The target is the Obg domain of the GTPase Obg from Clostridium perfringens. The site considered here is made mostly of loops.

Target sequence: MFIDTAKIFVKSGDGGHGSVSFRREKYVPLGGPDGGDGGKGGDVTFVVDPGMTTLLDFKYKRKFVAGRGQDGQGSKCYGRDGENLTIKVPMGTIIRDVETNKVMADLSHRDDTYTICRGGKGGKGNCKFCTPTRQAPTFAEPGMPGEERWVALELKLL

Starting design, a 66-residue minibinder: QLAIEFKLKDKKEQSDAYYQIYYLLKSLGLLDKLKIMLSIRMKPDGDEYYVYVMRKEIDPNDVPQQ

Predicted structure:
């Protein structure tokens, strides 16, 4: 039995940071907080493409990085979520984590998908930290990092 | 004493420093062992960018700016 293989690097997007921002109000030295949340980082998902029969493309392109979530902005403007990345593979592709050598997915059917890396959570803006005694928070939550992995793609050939 | 402060020149460097510090502490297993959190901070009048490293029980509002 002959097995075609490829090794690729996949990284989901980092979450965007929450914003530290303040409204400017007449006769108030420091306006209330209005920082928006950061967006979620994009996921990396494998999907089966029935028209794809080899792993050849993965010998040329071996790095796949989903979009970063955008930082929040003032005026409670939420950051845009990062773009998801879809990686097409042949039907019958096995996905193995290189570090642990464990099978993560077996994409045997036309409609199979597998999310290998999830995007990082966006951070909360400073306006989310108000209390009656903390009316002007000068901090925000940073975005959470995404995930990254080396994976082996394995396809059985006759 | 409440927090370790890193001052950065702009927003890009603030973000880069956050990730570098976060991944270093995570790789050493120190985030959970020492109950550490990170936060980002900016002065209300702009142009000063910080990363703070503090214990999780500390309220970020109680950390004075230097």
């Amino acid at each position: 039995m002959f097995i075609d293989t490829a090794k690729i690097f996949v990284k989901s997007g980092d979450g965007g940071h929450g914003s530290v921002s303040f409204r400017r109000e007449k006769y108030v030295p420091l306006g209330g907080p209005d920082g928006g949340d950061g967006g979620k980082g994009g996921d990396v998902t494998f999907v089966v493409d029935p028209g794809m029969t080899t792993l050849l493309d993965f010998k040329y392109k071996r790095k796949f990085v989903a979009g970063r979530g955008q930082d929040g902005q003032g005026s409670k403007c939420y950051g845009r979520d990062g773009e998801n990345l879809t990686i097409k593979v042949p039907m019958g592709t096995i996905i193995r984590d290189v570090e642990t050598n464990k099978v993560m997915a077996d994409l045997s059917h036309r409609d199979d998908t597998y999310t290998i890396c999830r995007g990082g959570k966006g951070g909360k803006g400073n306006c989310k930290f108000c209390t009656p005694t903390r009316q002007a928070p000068t901090f925000a939550e940073p975005g959470m990092p995404g995930e990254e992995r080396w994976v082996a793609l394995e396809l059985k050939l006759l | 004493q409440l927090a370790i402060e890193f001052k950065l020149k702009d927003k890009k460097e603030q973000s880069d420093a956050y990730y570098q510090i976060y991944y270093l502490l995570k790789s050493l297993g120190l985030l959970d062992k020492l109950k550490i959190m990170l936060s980002i901070r900016m002065k209300p009048d702009g142009d000063e960018y910080y990363v703070y490293v503090m214990r999780k029980e500390i309220d970020p509002n109680d950390v004075p700016q230097q």

All structures and outcomes here are computed rather than measured, so real binding may differ.

## Trial 1: position 18

Problem: What does Y to F at position 18, in the binder's first helix, do?

Solution: Predicted binding is essentially unchanged, so the starting design stays. With or without the ring's hydroxyl, the binder has no reliable placement on the target.

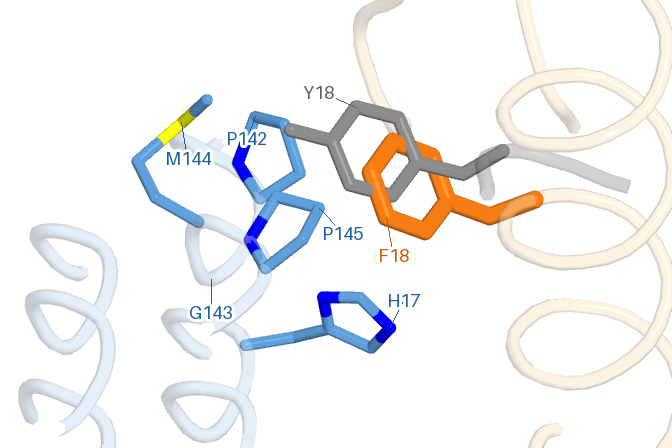
Y to F at position 18 (old side chain gray, new orange), with target H17, P142 and P145 in blue. In every panel, a dashed line is a polar contact in that particular model; the description keeps to bonds found in a majority of the models.

## Trial 2: position 41

Problem: How does R to L at position 41, in the second strand, fare?

Solution: It is predicted to bind worse and is dropped. A positive side chain becomes hydrophobic, but neither version docks convincingly, so contacts offer no explanation.

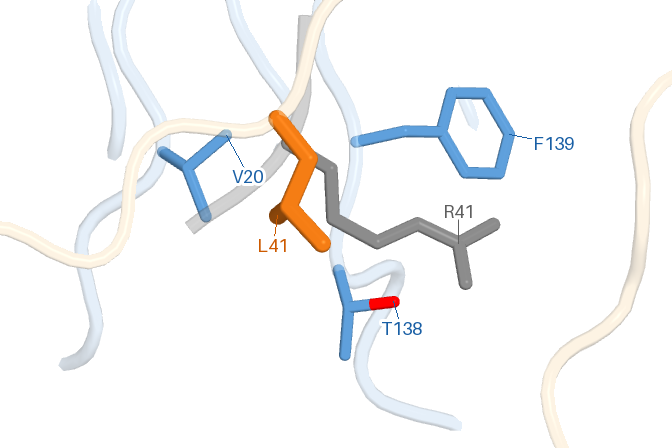
R to L at position 41, with target V20, T138 and F139.

## Trial 3: positions 39 and 44

Problem: What follows from S to M at strand position 39 together with P to K at loop position 44?

Solution: Predicted binding is greatly improved, and both substitutions are kept. The binder now has a defined pose, with K44 against target V20 and hydrogen bonded, backbone to backbone, to target T138. M39 makes no consistent contact. Replacing proline frees the backbone and restores its NH, which may permit this pairing, but neither substitution is tested alone.

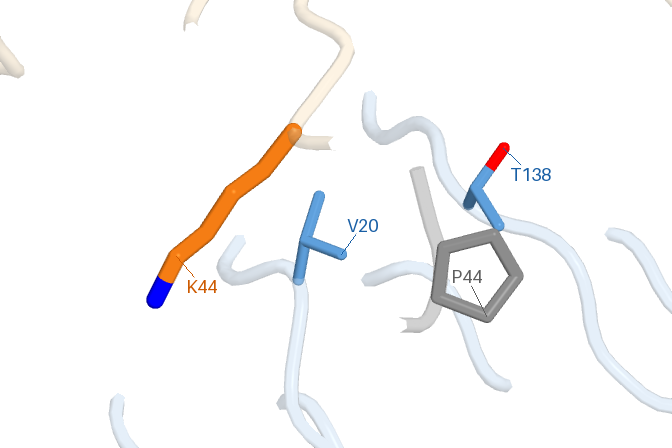
P to K at position 44, the old binder overlaid on the new pose, with target V20 and T138.

## Trial 4: positions 17 and 42

Problem: What about A to T at helix position 17 with M to P at strand position 42?

Solution: Predicted binding is reduced, and neither is kept. Binder M42 touches target H17 and P142 and pairs with the backbone of A140. P42 instead meets target V20 in a shifted pose, plausibly because proline cannot donate a backbone hydrogen bond. Position 17 has no lasting contact either way, though its share is unknown.

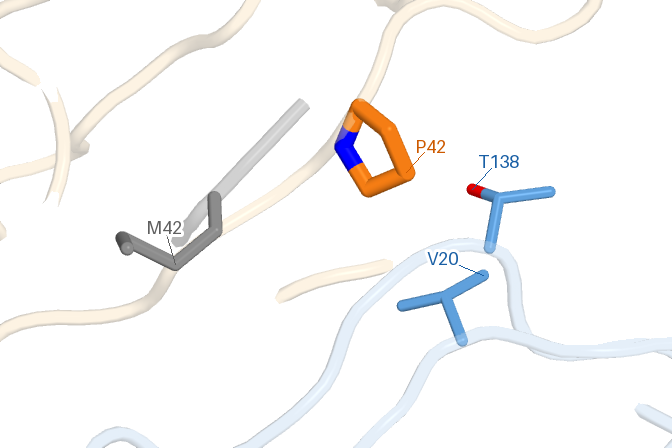
M to P at position 42, the old binder overlaid on the new pose, with target V20 and T138.

## Trial 5: position 41

Problem: What happens with R to G at position 41?

Solution: The design is expected to be a far weaker binder and is discarded. Binder R41 lies against target F129 and F139, whereas glycine leaves no dependable pose. Arginine's long side chain probably covers these rings, and glycine may also loosen the strand.

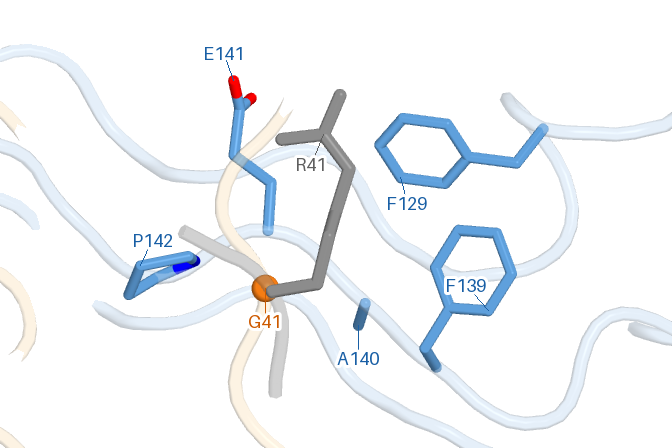
R to G at position 41, with target F129 and F139.

## Trial 6: position 18

Problem: How does Y to S at position 18 compare?

Solution: Predicted binding is about the same, and Y18 stays. The tyrosine touches target H17, P142, G143 and P145 and hydrogen bonds to the G143 backbone, while serine reaches only P142. Binder K11 also loses its salt bridge to target D71. New hydrogen bonds from binder Y19 to target G15 and R68 may compensate.

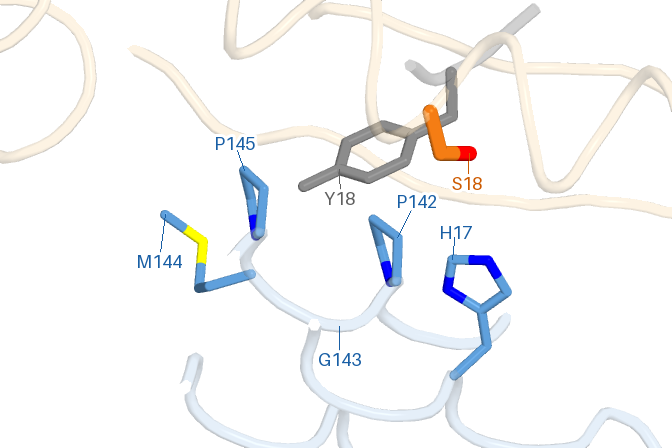
Y to S at position 18, with target H17, P142, G143 and P145.

## Trial 7: position 19

Problem: What does Y to T at position 19, next along the helix, do?

Solution: Predicted binding is sharply reduced, so Y19 remains. Its ring rests against target D14, H17 and P145, while threonine holds no stable contact. The smaller side chain is probably too short to span the gap.

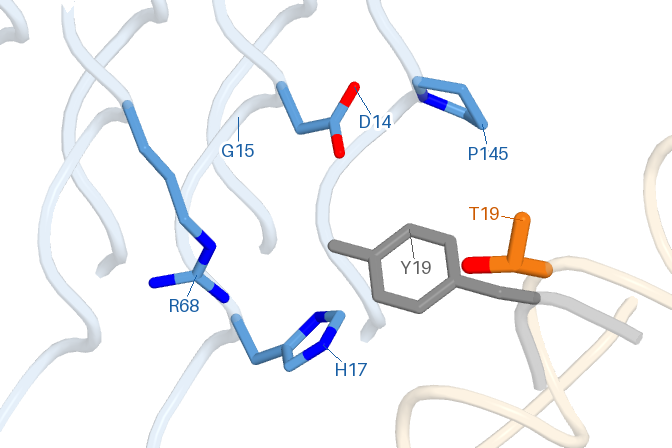
Y to T at position 19, with target D14, H17 and P145.

## Trial 8: position 43

Problem: What comes of K to E at position 43, a charge reversal in the loop?

Solution: It is predicted to bind worse and is set aside. Both side chains touch target T138 and F139, and glutamate adds a hydrogen bond to T138. However, binder R41 loses contact with target F129, which may outweigh the new bond.

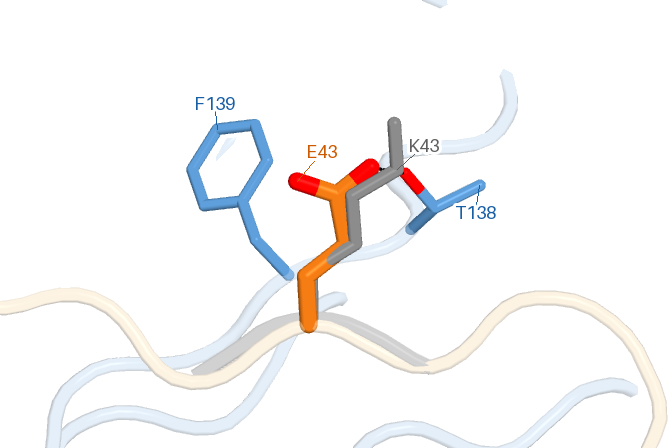
K to E at position 43, with target T138 and F139.

## Trial 9: positions 23 and 44

Problem: How do Y to H at helix position 23 and K to R at loop position 44 fare together?

Solution: A weaker binder is expected, so neither carries forward. Position 23 still touches target P145, and position 44 keeps target V20 and the backbone bond to T138. These unchanged contacts do not explain the decline.

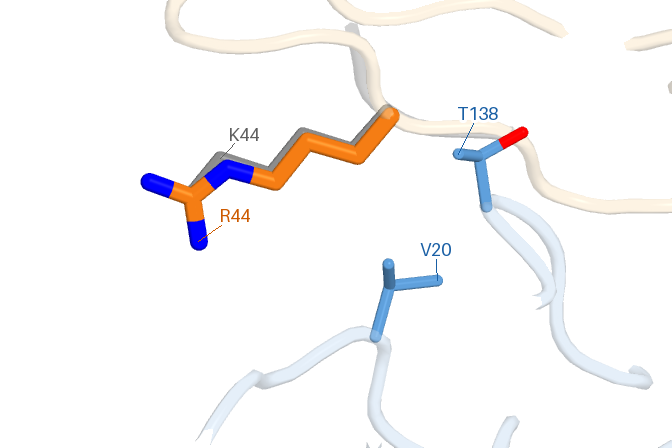
K to R at position 44, with target V20 and T138.

## Trial 10: position 42

Problem: What is the effect of M to I at position 42?

Solution: Predicted binding is roughly unchanged, and M42 stays. Isoleucine preserves the backbone bond to target A140 and the contacts with H17 and P142, adding packing against A140 and E141, while binder Y18 loses target P145. Another strand-friendly hydrophobic residue apparently serves as well.

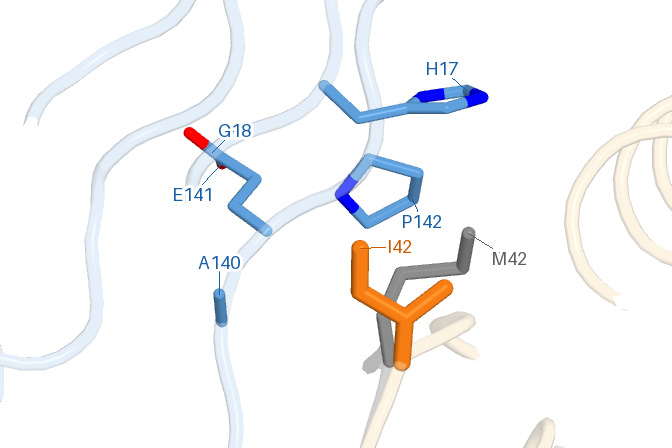
M to I at position 42, with target H17, A140, E141 and P142.

## Trial 11: positions 40 and 43

Problem: What about I to A at strand position 40 with K to R at loop position 43?

Solution: The pair is predicted to bind worse and is dropped. The binder adopts a different pose, where A40 still touches target P142 but R43 lacks lysine's contacts with target T138 and F139. Either substitution could be responsible.

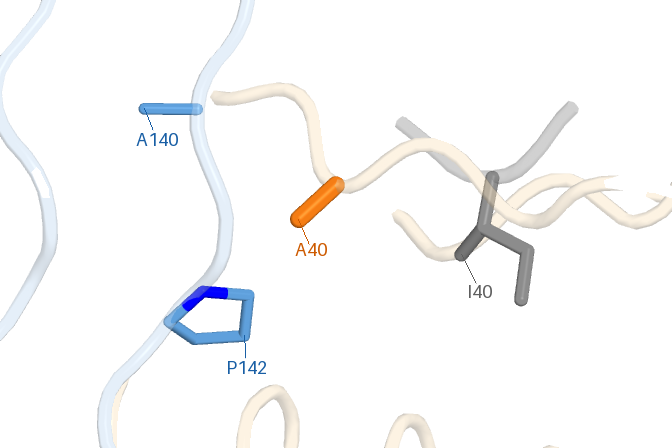
I to A at position 40, the old binder overlaid on the new pose, with target A140 and P142.

## Trial 12: position 42

Problem: What does M to P at position 42 do alone?

Solution: Predicted binding is reduced, leaving the best design so far in place. As in trial 4, the pose shifts and position 42 trades target H17, P142 and the A140 backbone bond for V20. Binder R41 also loses target F129. Proline thus suffices for a decline, probably by disrupting backbone pairing.

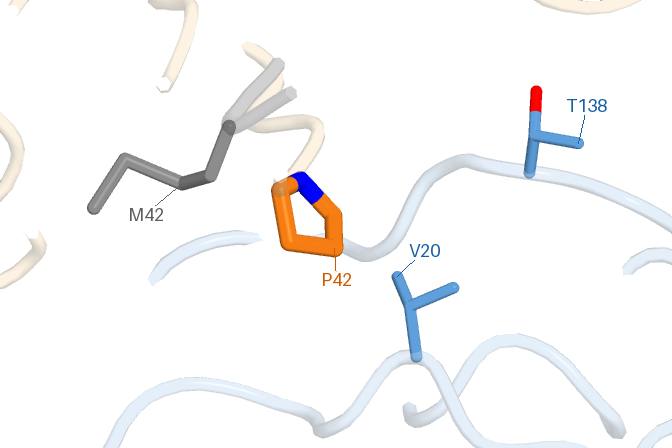
M to P at position 42, the old binder overlaid on the new pose, with target V20 and T138.

## Trial 13: position 45

Problem: What happens with D to G at position 45, in the loop?

Solution: It is predicted to bind better and becomes the best design so far. Neither residue touches the target consistently, but the pose shifts, perhaps because glycine lets the loop turn differently. Binder M39 now meets target F129, F139 and E141, and binder I40 takes over the backbone bond to target A140. In exchange, binder Y18, R41 and M42 lose target P145, F129 and H17, respectively.

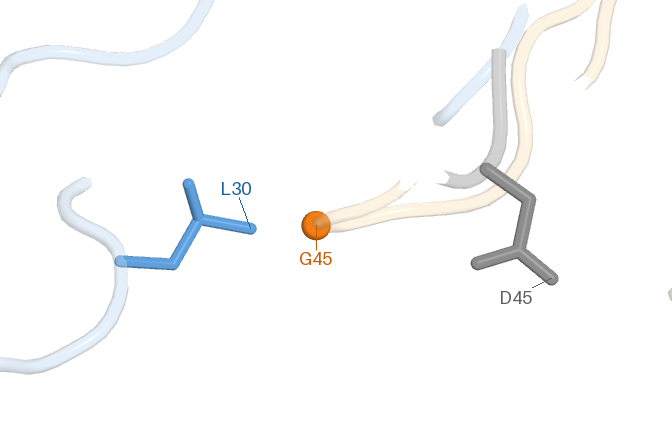
D to G at position 45, the old binder overlaid on the new pose, with target L30.

## Trial 14: position 40

Problem: How does I to V at position 40 fare?

Solution: A much weaker binder is expected, so I40 is retained. Besides pairing with target A140, isoleucine nestles against H17, A140 and P142. With valine, only one carbon smaller, no reliable pose emerges, suggesting that this spot needs a close fit.

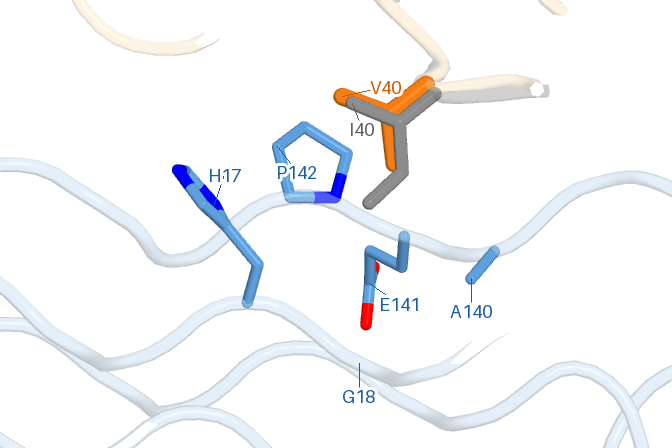
I to V at position 40, with target H17, A140 and P142.

## Trial 15: positions 19 and 23

Problem: What do Y to R at position 19 and Y to E at position 23 do together?

Solution: Predicted binding is greatly reduced, and both tyrosines stay. Binder R19 forms a salt bridge with target D14, but loses H17 and sits near the target's positive K11. Binder E23 approaches the target's negative E148. Both still touch target P145. Repulsion and lost aromatic packing are plausible causes, though the substitutions cannot be judged separately.

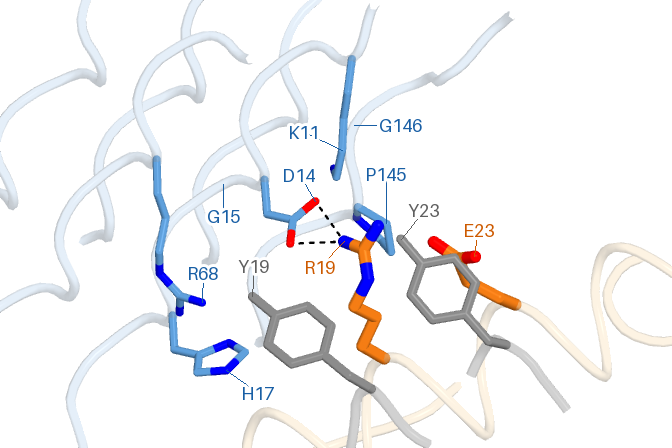
Y to R at position 19 and Y to E at position 23, with target K11, D14, H17 and P145.

## Trial 16: position 65

Problem: What comes of Q to F at position 65, near the binder's C-terminus?

Solution: Predicted binding is improved, and the substitution is kept. Glutamine touches target T138 and hydrogen bonds to it, while phenylalanine keeps only the packing. Its ring may cover the threonine's methyl group well enough to more than repay the lost bond.

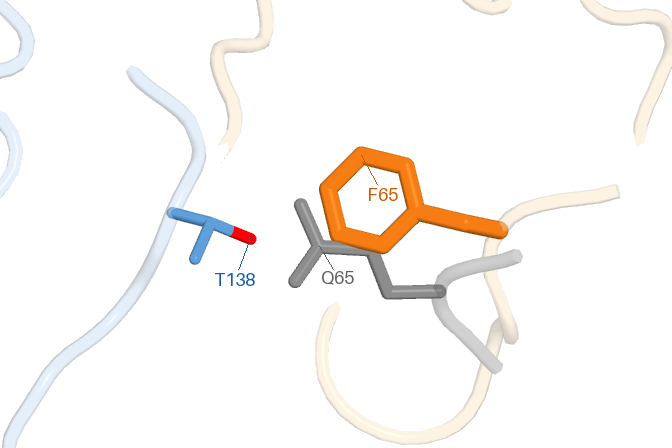
Q to F at position 65, with target T138.

## Trial 17: position 39

Problem: What is the effect of M to E at position 39?

Solution: The design is predicted to bind far worse and is discarded. Of methionine's target partners, F129, F139 and E141, glutamate keeps only F139, and binder R41 loses its hold on target T138. A negative charge probably fits poorly between aromatic rings and another glutamate.

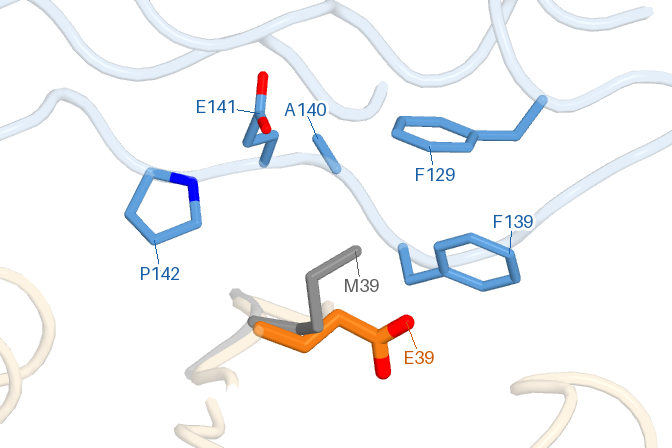
M to E at position 39, with target F129, F139 and E141.

## Trial 18: position 60

Problem: How does P to L at loop position 60 compare?

Solution: Predicted binding is reduced, so P60 stays. Leucine adds target F129 to proline's contact with F139, but nearby contacts rearrange. Binder N61 swaps packing against target R134 and F139 for a hydrogen bond to R134, and binder F65 moves from target T138 to F139. Proline's rigidity may help position this tail.

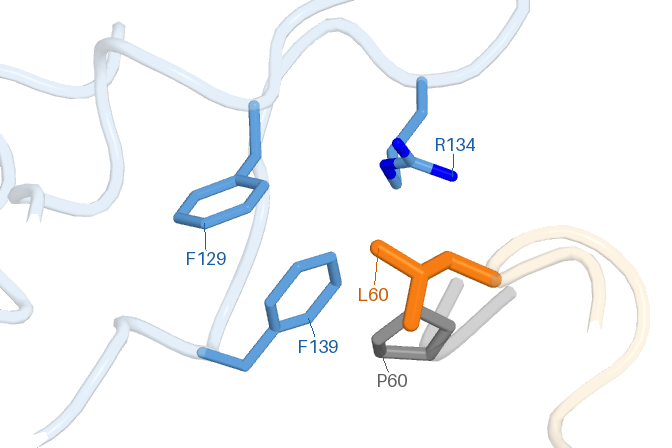
P to L at position 60, with target F129, R134 and F139.

## What the predictions favor

The best design overall comes from trial 16 and is predicted to bind far better than the start, with a confidently modelled interface. It carries S to M at position 39, P to K at position 44, D to G at position 45 and Q to F at position 65.

Final sequence: QLAIEFKLKDKKEQSDAYYQIYYLLKSLGLLDKLKIMLMIRMKKGGDEYYVYVMRKEIDPNDVPFQ

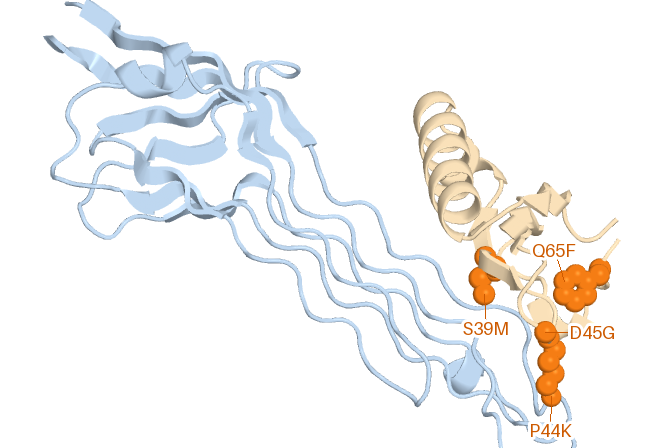
The final complex, target pale blue and binder pale orange, with side chains that differ from the start as orange spheres.

The predictions favor a binder strand that pairs with the target's loop backbone, here through I40 to target A140 and M42 to target T138. Along it they prefer a long nonpolar side chain at 39 against target F129 and F139, isoleucine at 40 against target H17 and P142, and arginine at 41 across target T138 and F139. Glycine suits position 45, beside K44, which in the final pose reaches target F22, L30 and the G31 backbone.

On the helix, they favor tyrosine at 19 against target D14, H17 and P145, with binder Y22 and Y23 also covering that proline. Position 18 appears more tolerant. In the tail, they prefer proline at 60 and phenylalanine at 65.

They disfavor proline at 42, glycine at 41, smaller side chains at 19 or 40, glutamate at 39 or 43, and charges placed beside like charges on the target.